Scientist: The chemical problem here is a mixed surface. Greasy and aromatic side chains on the target's strands lie beside lysine, arginine, aspartate and glutamate, so a binder has to fill nonpolar space and also place its charges well. What are we working with?

Colleague: The target is a Knr4/Smi1-like domain-containing protein from Tenacibaculum, possibly just one domain of it, and the binder is a nanobody. Structures and outcomes alike are computed here, never measured, so every statement about binding is a forecast from a modelled interface.

Scientist: These are the two starting chains, each numbered straight along its sequence rather than by an antibody scheme.
Target: MQLLKDYEAKKNISFPIVYIDFFSKYQKKLPHGLVGTDVFNGVEDLNLWAKELLNENNVKDFLREDDFVFMMHQGYMFWYFKISGDENPMVYSYFEGDLKPKDRGKLKYFLAEYI
Starting nanobody: EVQLVESGGGLVQPGGSLRLSCAASGRSISDYSMAWFRQAPGQEREFVAGITGSDGSTLYADSVRGRFTNSRDNSKNTLYLQMNSLRAEDTAVYYCAAVTDDYLLVLKNEDPFQYWGQGTLVTVSS

Here is the predicted structure of the unmutated complex.
Amino acid sequence: MQLLKDYEAKKNISFPIVYIDFFSKYQKKLPHGLVGTDVFNGVEDLNLWAKELLNENNVKDFLREDDFVFMMHQGYMFWYFKISGDENPMVYSYFEGDLKPKDRGKLKYFLAEYI
Amino acid sequence: EVQLVESGGGLVQPGGSLRLSCAASGRSISDYSMAWFRQAPGQEREFVAGITGSDGSTLYADSVRGRFTNSRDNSKNTLYLQMNSLRAEDTAVYYCAAVTDDYLLVLKNEDPFQYWGQGTLVTVSS
Repeated sequence: MQLLKDYEAKKNISFPIVYIDFFSKYQKKLPHGLVGTDVFNGVEDLNLWAKELLNENNVKDFLREDDFVFMMHQGYMFWYFKISGDENPMVYSYFEGDLKPKDRGKLKYFLAEYI
Repeated sequence: EVQLVESGGGLVQPGGSLRLSCAASGRSISDYSMAWFRQAPGQEREFVAGITGSDGSTLYADSVRGRFTNSRDNSKNTLYLQMNSLRAEDTAVYYCAAVTDDYLLVLKNEDPFQYWGQGTLVTVSS
């Protein structure tokens, strides 16, 4: 929890309540359905790694300043949501080689499929 | 490379049961994570159930949890989907798919799946 609070202060943002609740409940033990992801230990770096993936594949950087990449799998898939004040935002996914992301439903529903 | 052929689809009344089979050839199903997806008319293809190759861990869509059971028989090189308490909204073409990535997370994402069957139609109607 302190990691998220420090990040919020550093970036002057407020994470969605659904994300905060997920992080606080599962930070100490990653849900089995999310094994193989960088979801808790990569918080400060995932946006950078996602942009590197897009650049390496010559895909136009579609990530905007208010996008937060919260999960990445083995360098070829990532997931993000928009920090916009919505407490349960839409999740988008990207698969290496695609030109654009896909909608994956609201964050609460998305996370529940893996818990 | 593996080839997948689904069977077992058909017409069934609400509350009924069906068992789908996905027979694999060319490679052992134990080398793959496998999943069932379904697509109803006018809808996007959606995840139904999956199983990892290495440890047999399973994952189910919320809409089917408790009603459907995904299982493997490695000796027959076949994946099964036992569907119970069927509802009208289960009407769809059901697809079997396989991928070499052995993490549960991958199962819900159709994009990484490399091998697909032709599909089998399940119709739930009174």

Colleague: Most of the modelled contact comes from CDR3. Binder Tyr103, Leu105 and Pro112 cover nonpolar target surface, while binder Asp101, Lys108 and Asp111 make polar or charged contacts. That is our first working design.

Scientist: Round one combines Asp55Glu in CDR2 with Asp101Gly, Tyr103Arg and Leu105Thr in CDR3. What happens?

Colleague: The combination is expected to be a weaker binder, so the working design stays. Before, Asp101 hydrogen-bonds to target His73 and Tyr76, Tyr103 covers Val35, Gly36 and His73, and Leu105 lies against Thr37, His73, Trp79 and Tyr114. Asp55 only grazes His32. The model gives the variant no dependable pose, so its new contacts can't be read. Losing nonpolar surface at 103 and 105 may contribute, but the four mutations can't be separated.

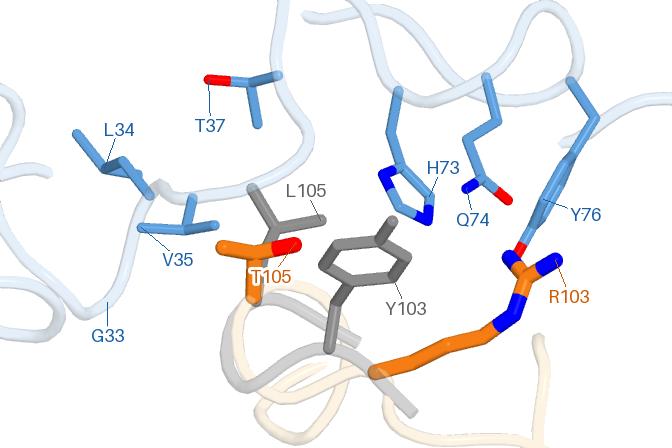
Leu105Thr and Tyr103Arg laid onto the earlier design's pose, with old side chains gray, new ones orange and target residues blue, among them Val35, Thr37 and His73. In every panel, a dashed line is a polar contact in that particular model; the discussion ignores those that don't recur across predictions.

Scientist: Next, Tyr103Glu by itself. Can a negative charge sit there?

Colleague: It, too, is expected to be a weaker binder, and it isn't kept. Tyr103 rests on target Val35, Gly36 and His73; the glutamate variant has no pose we can trust. A plausible reason is that a charged side chain is a poor substitute for an aromatic ring beside valine and glycine.

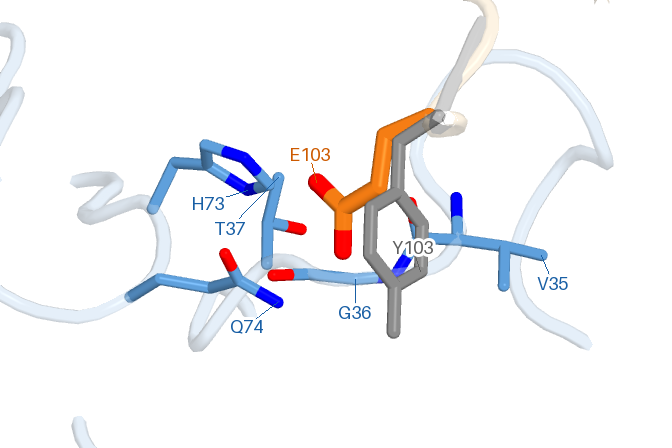
Tyr103Glu laid onto the earlier design's pose, near target residues Val35, Gly36, Thr37, His73 and Gln74.

Scientist: And Ser57Asp, in CDR2?

Colleague: Predicted binding is about level, so the working design is unchanged. Ser57 hydrogen-bonds to target His32, whereas Asp57 makes only marginal contact with it. That bond probably contributes little in this design.

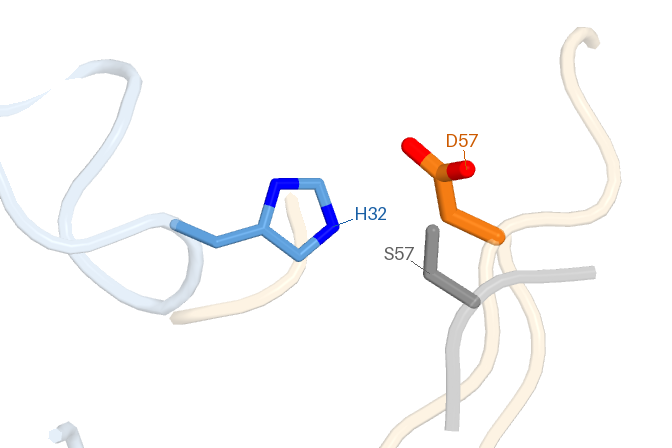
Ser57Asp beside target residue His32.

Scientist: This round has Ser33Ala in CDR1, plus Tyr103Asn, Asn109Tyr and Pro112Phe in CDR3.

Colleague: Together they are expected to make a weaker binder, and none is carried forward. Ser33 has no steady target contact to lose. Tyr103 has its Val35, Gly36 and His73 surface, Asn109 touches Met77 and hydrogen-bonds to Tyr114, and Pro112 lies on Tyr76, Met77 and Phe95. The variant's own placement is too uncertain to interpret. Replacing the ring at 103 with a small polar group may hurt, but this round can't isolate it.

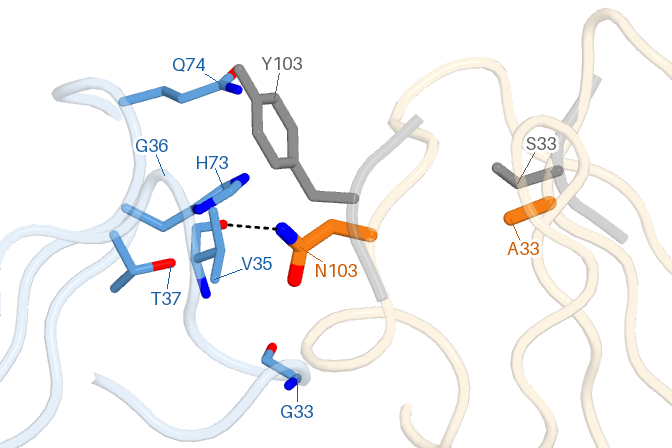
Tyr103Asn and Ser33Ala, with target residues including Gly33, Val35, Gly36 and His73.

Scientist: Then take Pro112Phe alone.

Colleague: It is expected to bind about as well as the working design, which stays in place. Phe112 still covers target Tyr76, Met77 and Phe95, but binder Asn109 loses its contact with Met77 and Asp111 loses its contact with Phe95. The kept nonpolar contact may roughly offset those losses.

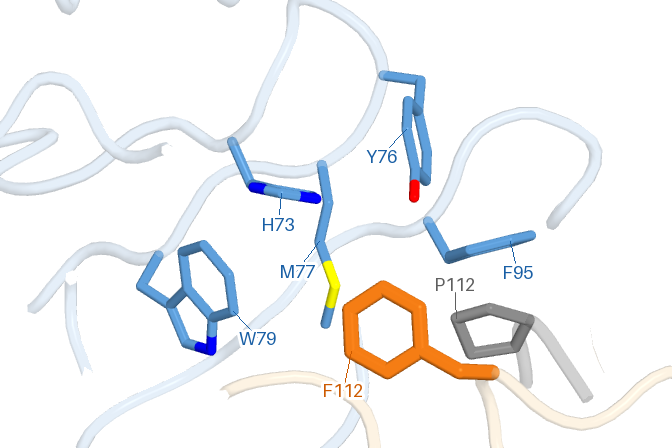
Pro112Phe near target residues His73, Tyr76, Met77, Trp79 and Phe95.

Scientist: What about Asp111Ala, which removes a charge from CDR3?

Colleague: No real change is predicted, and the aspartate stays. Asp111 forms salt bridges with target Lys102 and Arg104, but it also sits near Asp98, a like charge. Ala111 keeps only the contact with Phe95, while Lys108 and Pro112 each lose some packing. Perhaps losing the attraction is balanced by losing the repulsion.

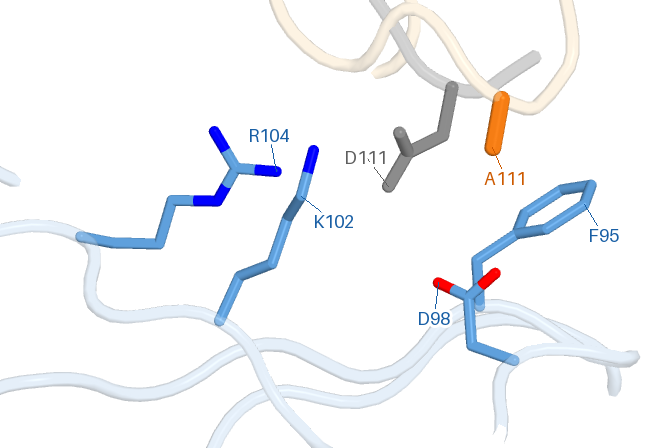
Asp111Ala near target residues Phe95, Asp98, Lys102 and Arg104.

Scientist: Now Tyr103Asn without companions.

Colleague: This one is expected to be a weaker binder, so Tyr103 remains. The ring's contacts with target Val35, Gly36 and His73 have no reliable counterpart in the variant's model. Asparagine is smaller, polar and not aromatic, which likely suits this patch less well.

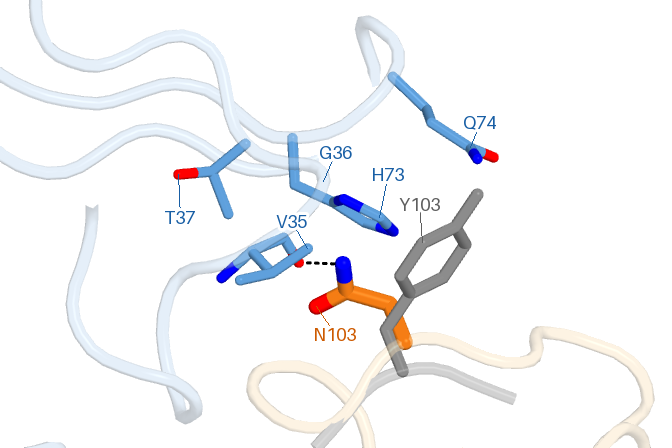
Tyr103Asn near target residues Val35, Gly36, Thr37, His73 and Gln74.

Scientist: Leu105Ile is a subtle swap: same size, different branching. Does it matter?

Colleague: Yes, it is expected to be a stronger binder, and Ile105 enters the working design. Leu105 touches target Thr37, His73, Trp79 and Tyr114; Ile105 keeps all four and adds Met71. Elsewhere, binder Asp55 and Asp62 gain hydrogen bonds to His32 and Tyr109, and Leu59 reaches Tyr114. Lys108 loses packing on Glu113, and Asp111 loses its salt bridge with Arg104. The isoleucine's shape probably fills this nonpolar spot better.

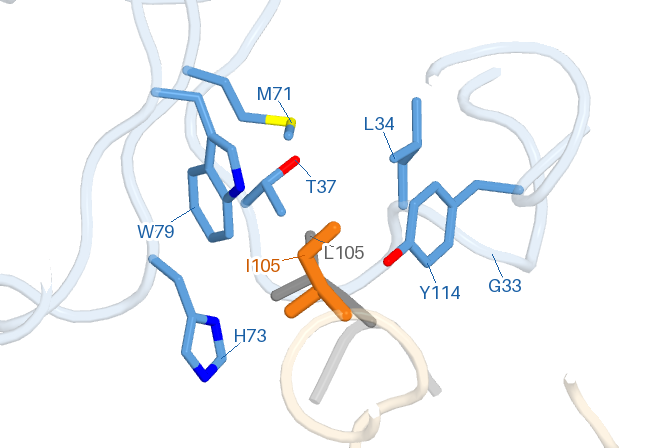
Leu105Ile, with target residues including Thr37, Met71, His73, Trp79 and Tyr114.

Scientist: On top of Ile105, the next round brings Asp55Thr, Tyr103Phe, Asn109Asp and Pro112Val.

Colleague: The set is expected to be a much stronger binder, and all four mutations are carried forward. Thr55 gives up the hydrogen bond to target His32. Phe103 keeps Tyr103's contacts, and Val112 keeps Met77 and Phe95 but not Tyr76. Asp109 gains salt bridges with Lys102 and Arg104, despite lying near Asp98, and binder Val106 now reaches Met77. The new opposite-charge pairs are a reasonable explanation, though the credit can't be divided among the four.

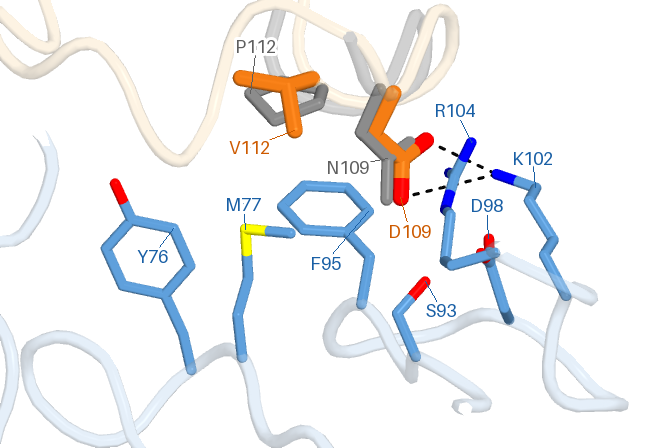
Asn109Asp and Pro112Val, with target residues including Met77, Phe95, Asp98, Lys102 and Arg104.

Scientist: Could a ring do more at 105? Try Ile105Phe.

Colleague: It is expected to be a much weaker binder, so Ile105 stays. The isoleucine touches target Thr37, Met71, His73, Trp79 and Tyr114; with phenylalanine, the model settles on no trustworthy arrangement. The ring may simply be too bulky for this space.

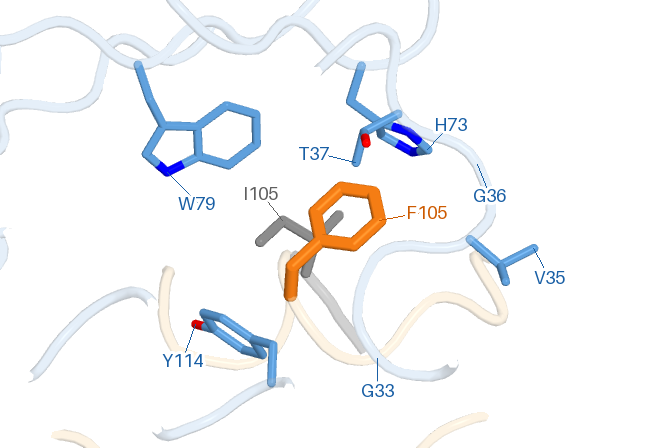
Ile105Phe, with target residues including Thr37, His73, Trp79 and Tyr114.

Scientist: And a larger aromatic at 103, Phe103Trp?

Colleague: That is also expected to be a much weaker binder, and Phe103 is retained. Trp103 still covers target Val35, Gly36 and His73; the only listed loss is binder Leu104's contact with Gly33. Those contacts don't account for so large a drop, though tryptophan's extra size may be a factor.

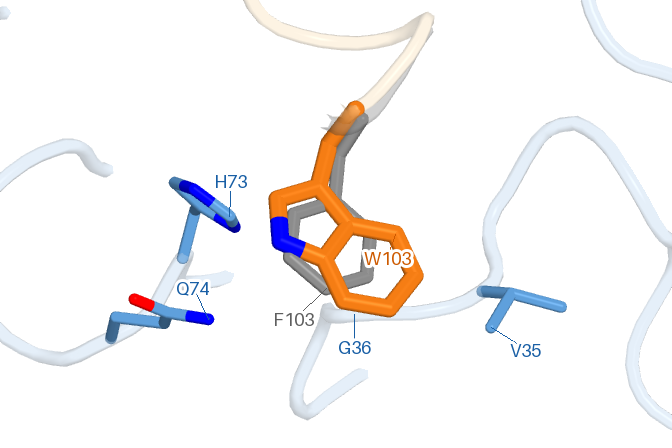
Phe103Trp near target residues Val35, Gly36, His73 and Gln74.

Scientist: The next four are all in CDR3: Asp101Asn, Leu104Ile, Lys108Arg and Asp109Ile.

Colleague: As a group they are expected to make a much weaker binder, and the working design holds. Asp101 hydrogen-bonds to target His73 and Tyr76, Leu104 touches Gly33, Lys108 pairs with Glu113, and Asp109 pairs with Lys102 and Arg104. None of the replacements has a reliable modelled position. Ile109 can't form a salt bridge, which may be part of the cause, but the other three mutations cloud the picture.

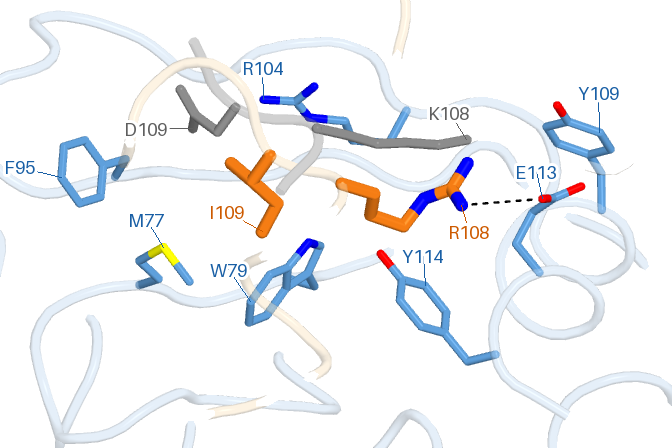
Asp109Ile and Lys108Arg, with target residues including Met77, Arg104, Glu113 and Tyr114.

Scientist: Now Ser57Ile, Phe103Ser, Ile105Leu and Val112Phe.

Colleague: This combination is expected to be a much weaker binder, and nothing from it is kept. It replaces Ser57, which hydrogen-bonds to target His32, Phe103 on the Val35 patch, Ile105 among Met71, Trp79 and their neighbors, and Val112 on Met77 and Phe95. The new pose is unreliable. Serine's small polar side chain can't replace the ring at 103, a likely contributor that isn't isolated here.

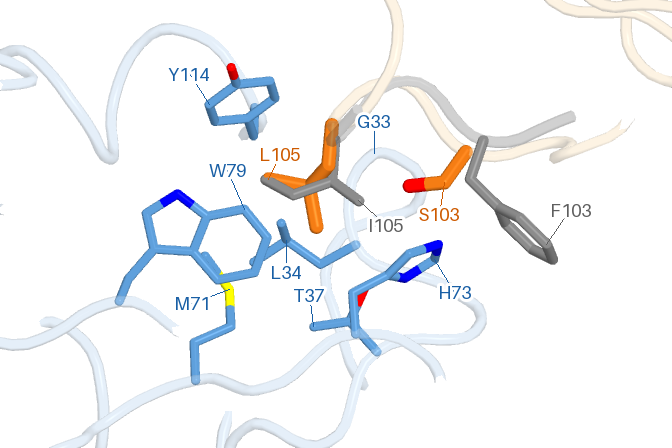
Ile105Leu and Phe103Ser, with target residues including Val's neighbor Leu34, Thr37, Met71 and Trp79.

Scientist: Thr55Leu, Ile105Tyr, Val106Leu and Asp111His come next.

Colleague: They are expected to give a much weaker binder, so the working design stands. Thr55 barely meets target His32, but Ile105 has its five-residue contact, Val106 touches His73 and Met77, and Asp111 pairs with Lys102. Nothing dependable replaces these in the model. Tyrosine's bulk at 105 is one possible problem among four mutations.

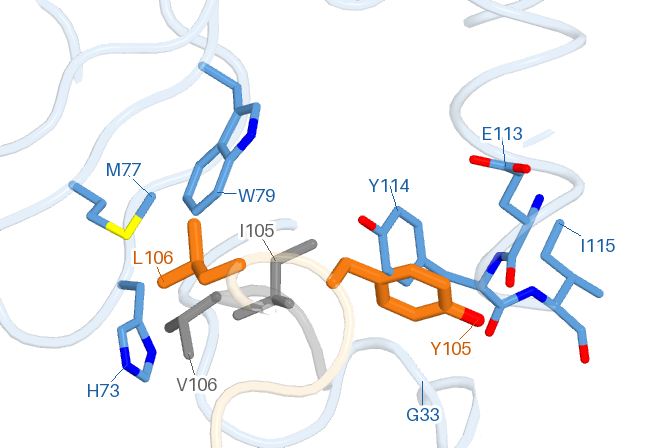
Ile105Tyr and Val106Leu laid onto the earlier design's pose, with target residues including His73, Met77, Trp79 and Tyr114.

Scientist: Does Phe103Glu fare differently in this improved background?

Colleague: No, it is expected to be a much weaker binder, and Phe103 stays. Phenylalanine's contacts with target Val35, Gly36 and His73 give way to a glutamate with no trustworthy placement. As with Tyr103Glu, the likely issue is charge where a nonpolar ring had been.

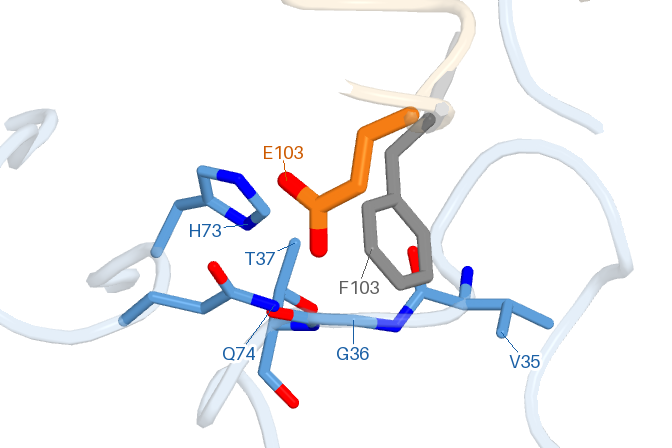
Phe103Glu laid onto the earlier design's pose, near target residues Val35, Gly36, Thr37, His73 and Gln74.

Scientist: And Asp101Glu, Phe103Tyr, Val106Gln and Asp109Ser together?

Colleague: The group is expected to be a much weaker binder, and it is set aside. Tyr103 keeps the ring's contacts and adds a hydrogen bond to target Gln74. But Glu101 loses the hydrogen bonds to His73 and Tyr76, Gln106 trades packing on His73 and Met77 for a hydrogen bond to Tyr76, and Ser109 loses both salt bridges. Losing that charge pairing may matter most, though the round can't prove it.

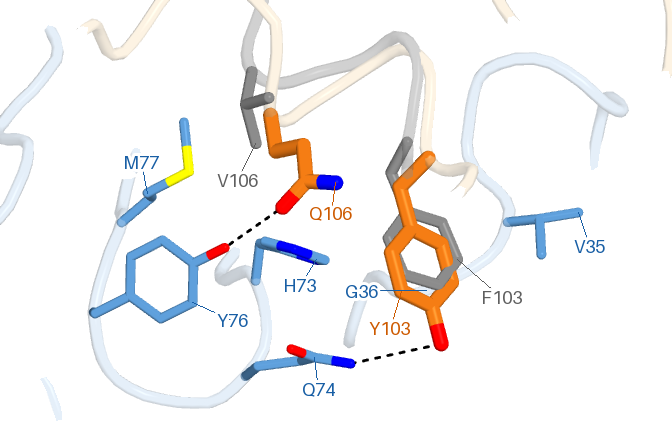
Phe103Tyr and Val106Gln near target residues Val35, Gly36, His73, Gln74, Tyr76 and Met77.

Scientist: So which design finishes on top?

Colleague: The one combining Leu105Ile with Asp55Thr, Tyr103Phe, Asn109Asp and Pro112Val. It is expected to be a much stronger binder than the starting nanobody, with moderate confidence in its modelled interface.
Final nanobody: EVQLVESGGGLVQPGGSLRLSCAASGRSISDYSMAWFRQAPGQEREFVAGITGSTGSTLYADSVRGRFTNSRDNSKNTLYLQMNSLRAEDTAVYYCAAVTDDFLIVLKDEDVFQYWGQGTLVTVSS

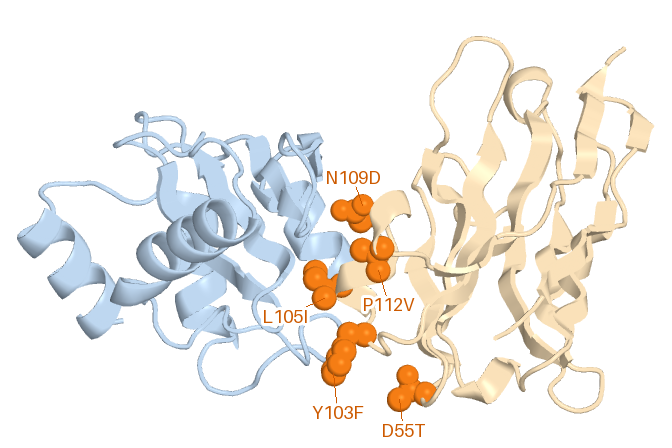
The whole final complex, target pale blue and binder pale orange, with side chains that differ from the start shown as orange spheres.

Scientist: What does this target want from a binder, then?

Colleague: The predictions favor a nonpolar CDR3 core flanked by well-placed charges. At 103, use phenylalanine or tyrosine against target Val35, Gly36 and His73; avoid glutamate, asparagine and the larger tryptophan, each of which fails alone. At 105, isoleucine beats leucine in a direct swap, and phenylalanine is strongly disfavored.

Aspartate at 109 looks useful facing Lys102 and Arg104, but it arrives with other mutations. Position 112 suits a nonpolar side chain on Met77 and Phe95: valine is in the best design, while proline and phenylalanine are about equal in the original one. Keeping Asp101 near His73 and Tyr76, Val106 on His73 and Met77, and Lys108 opposite Glu113 is sensible, though their replacements are tested only in groups. Positions 57 and 111 each tolerate one single change in the starting design, so their polar contacts seem less critical there.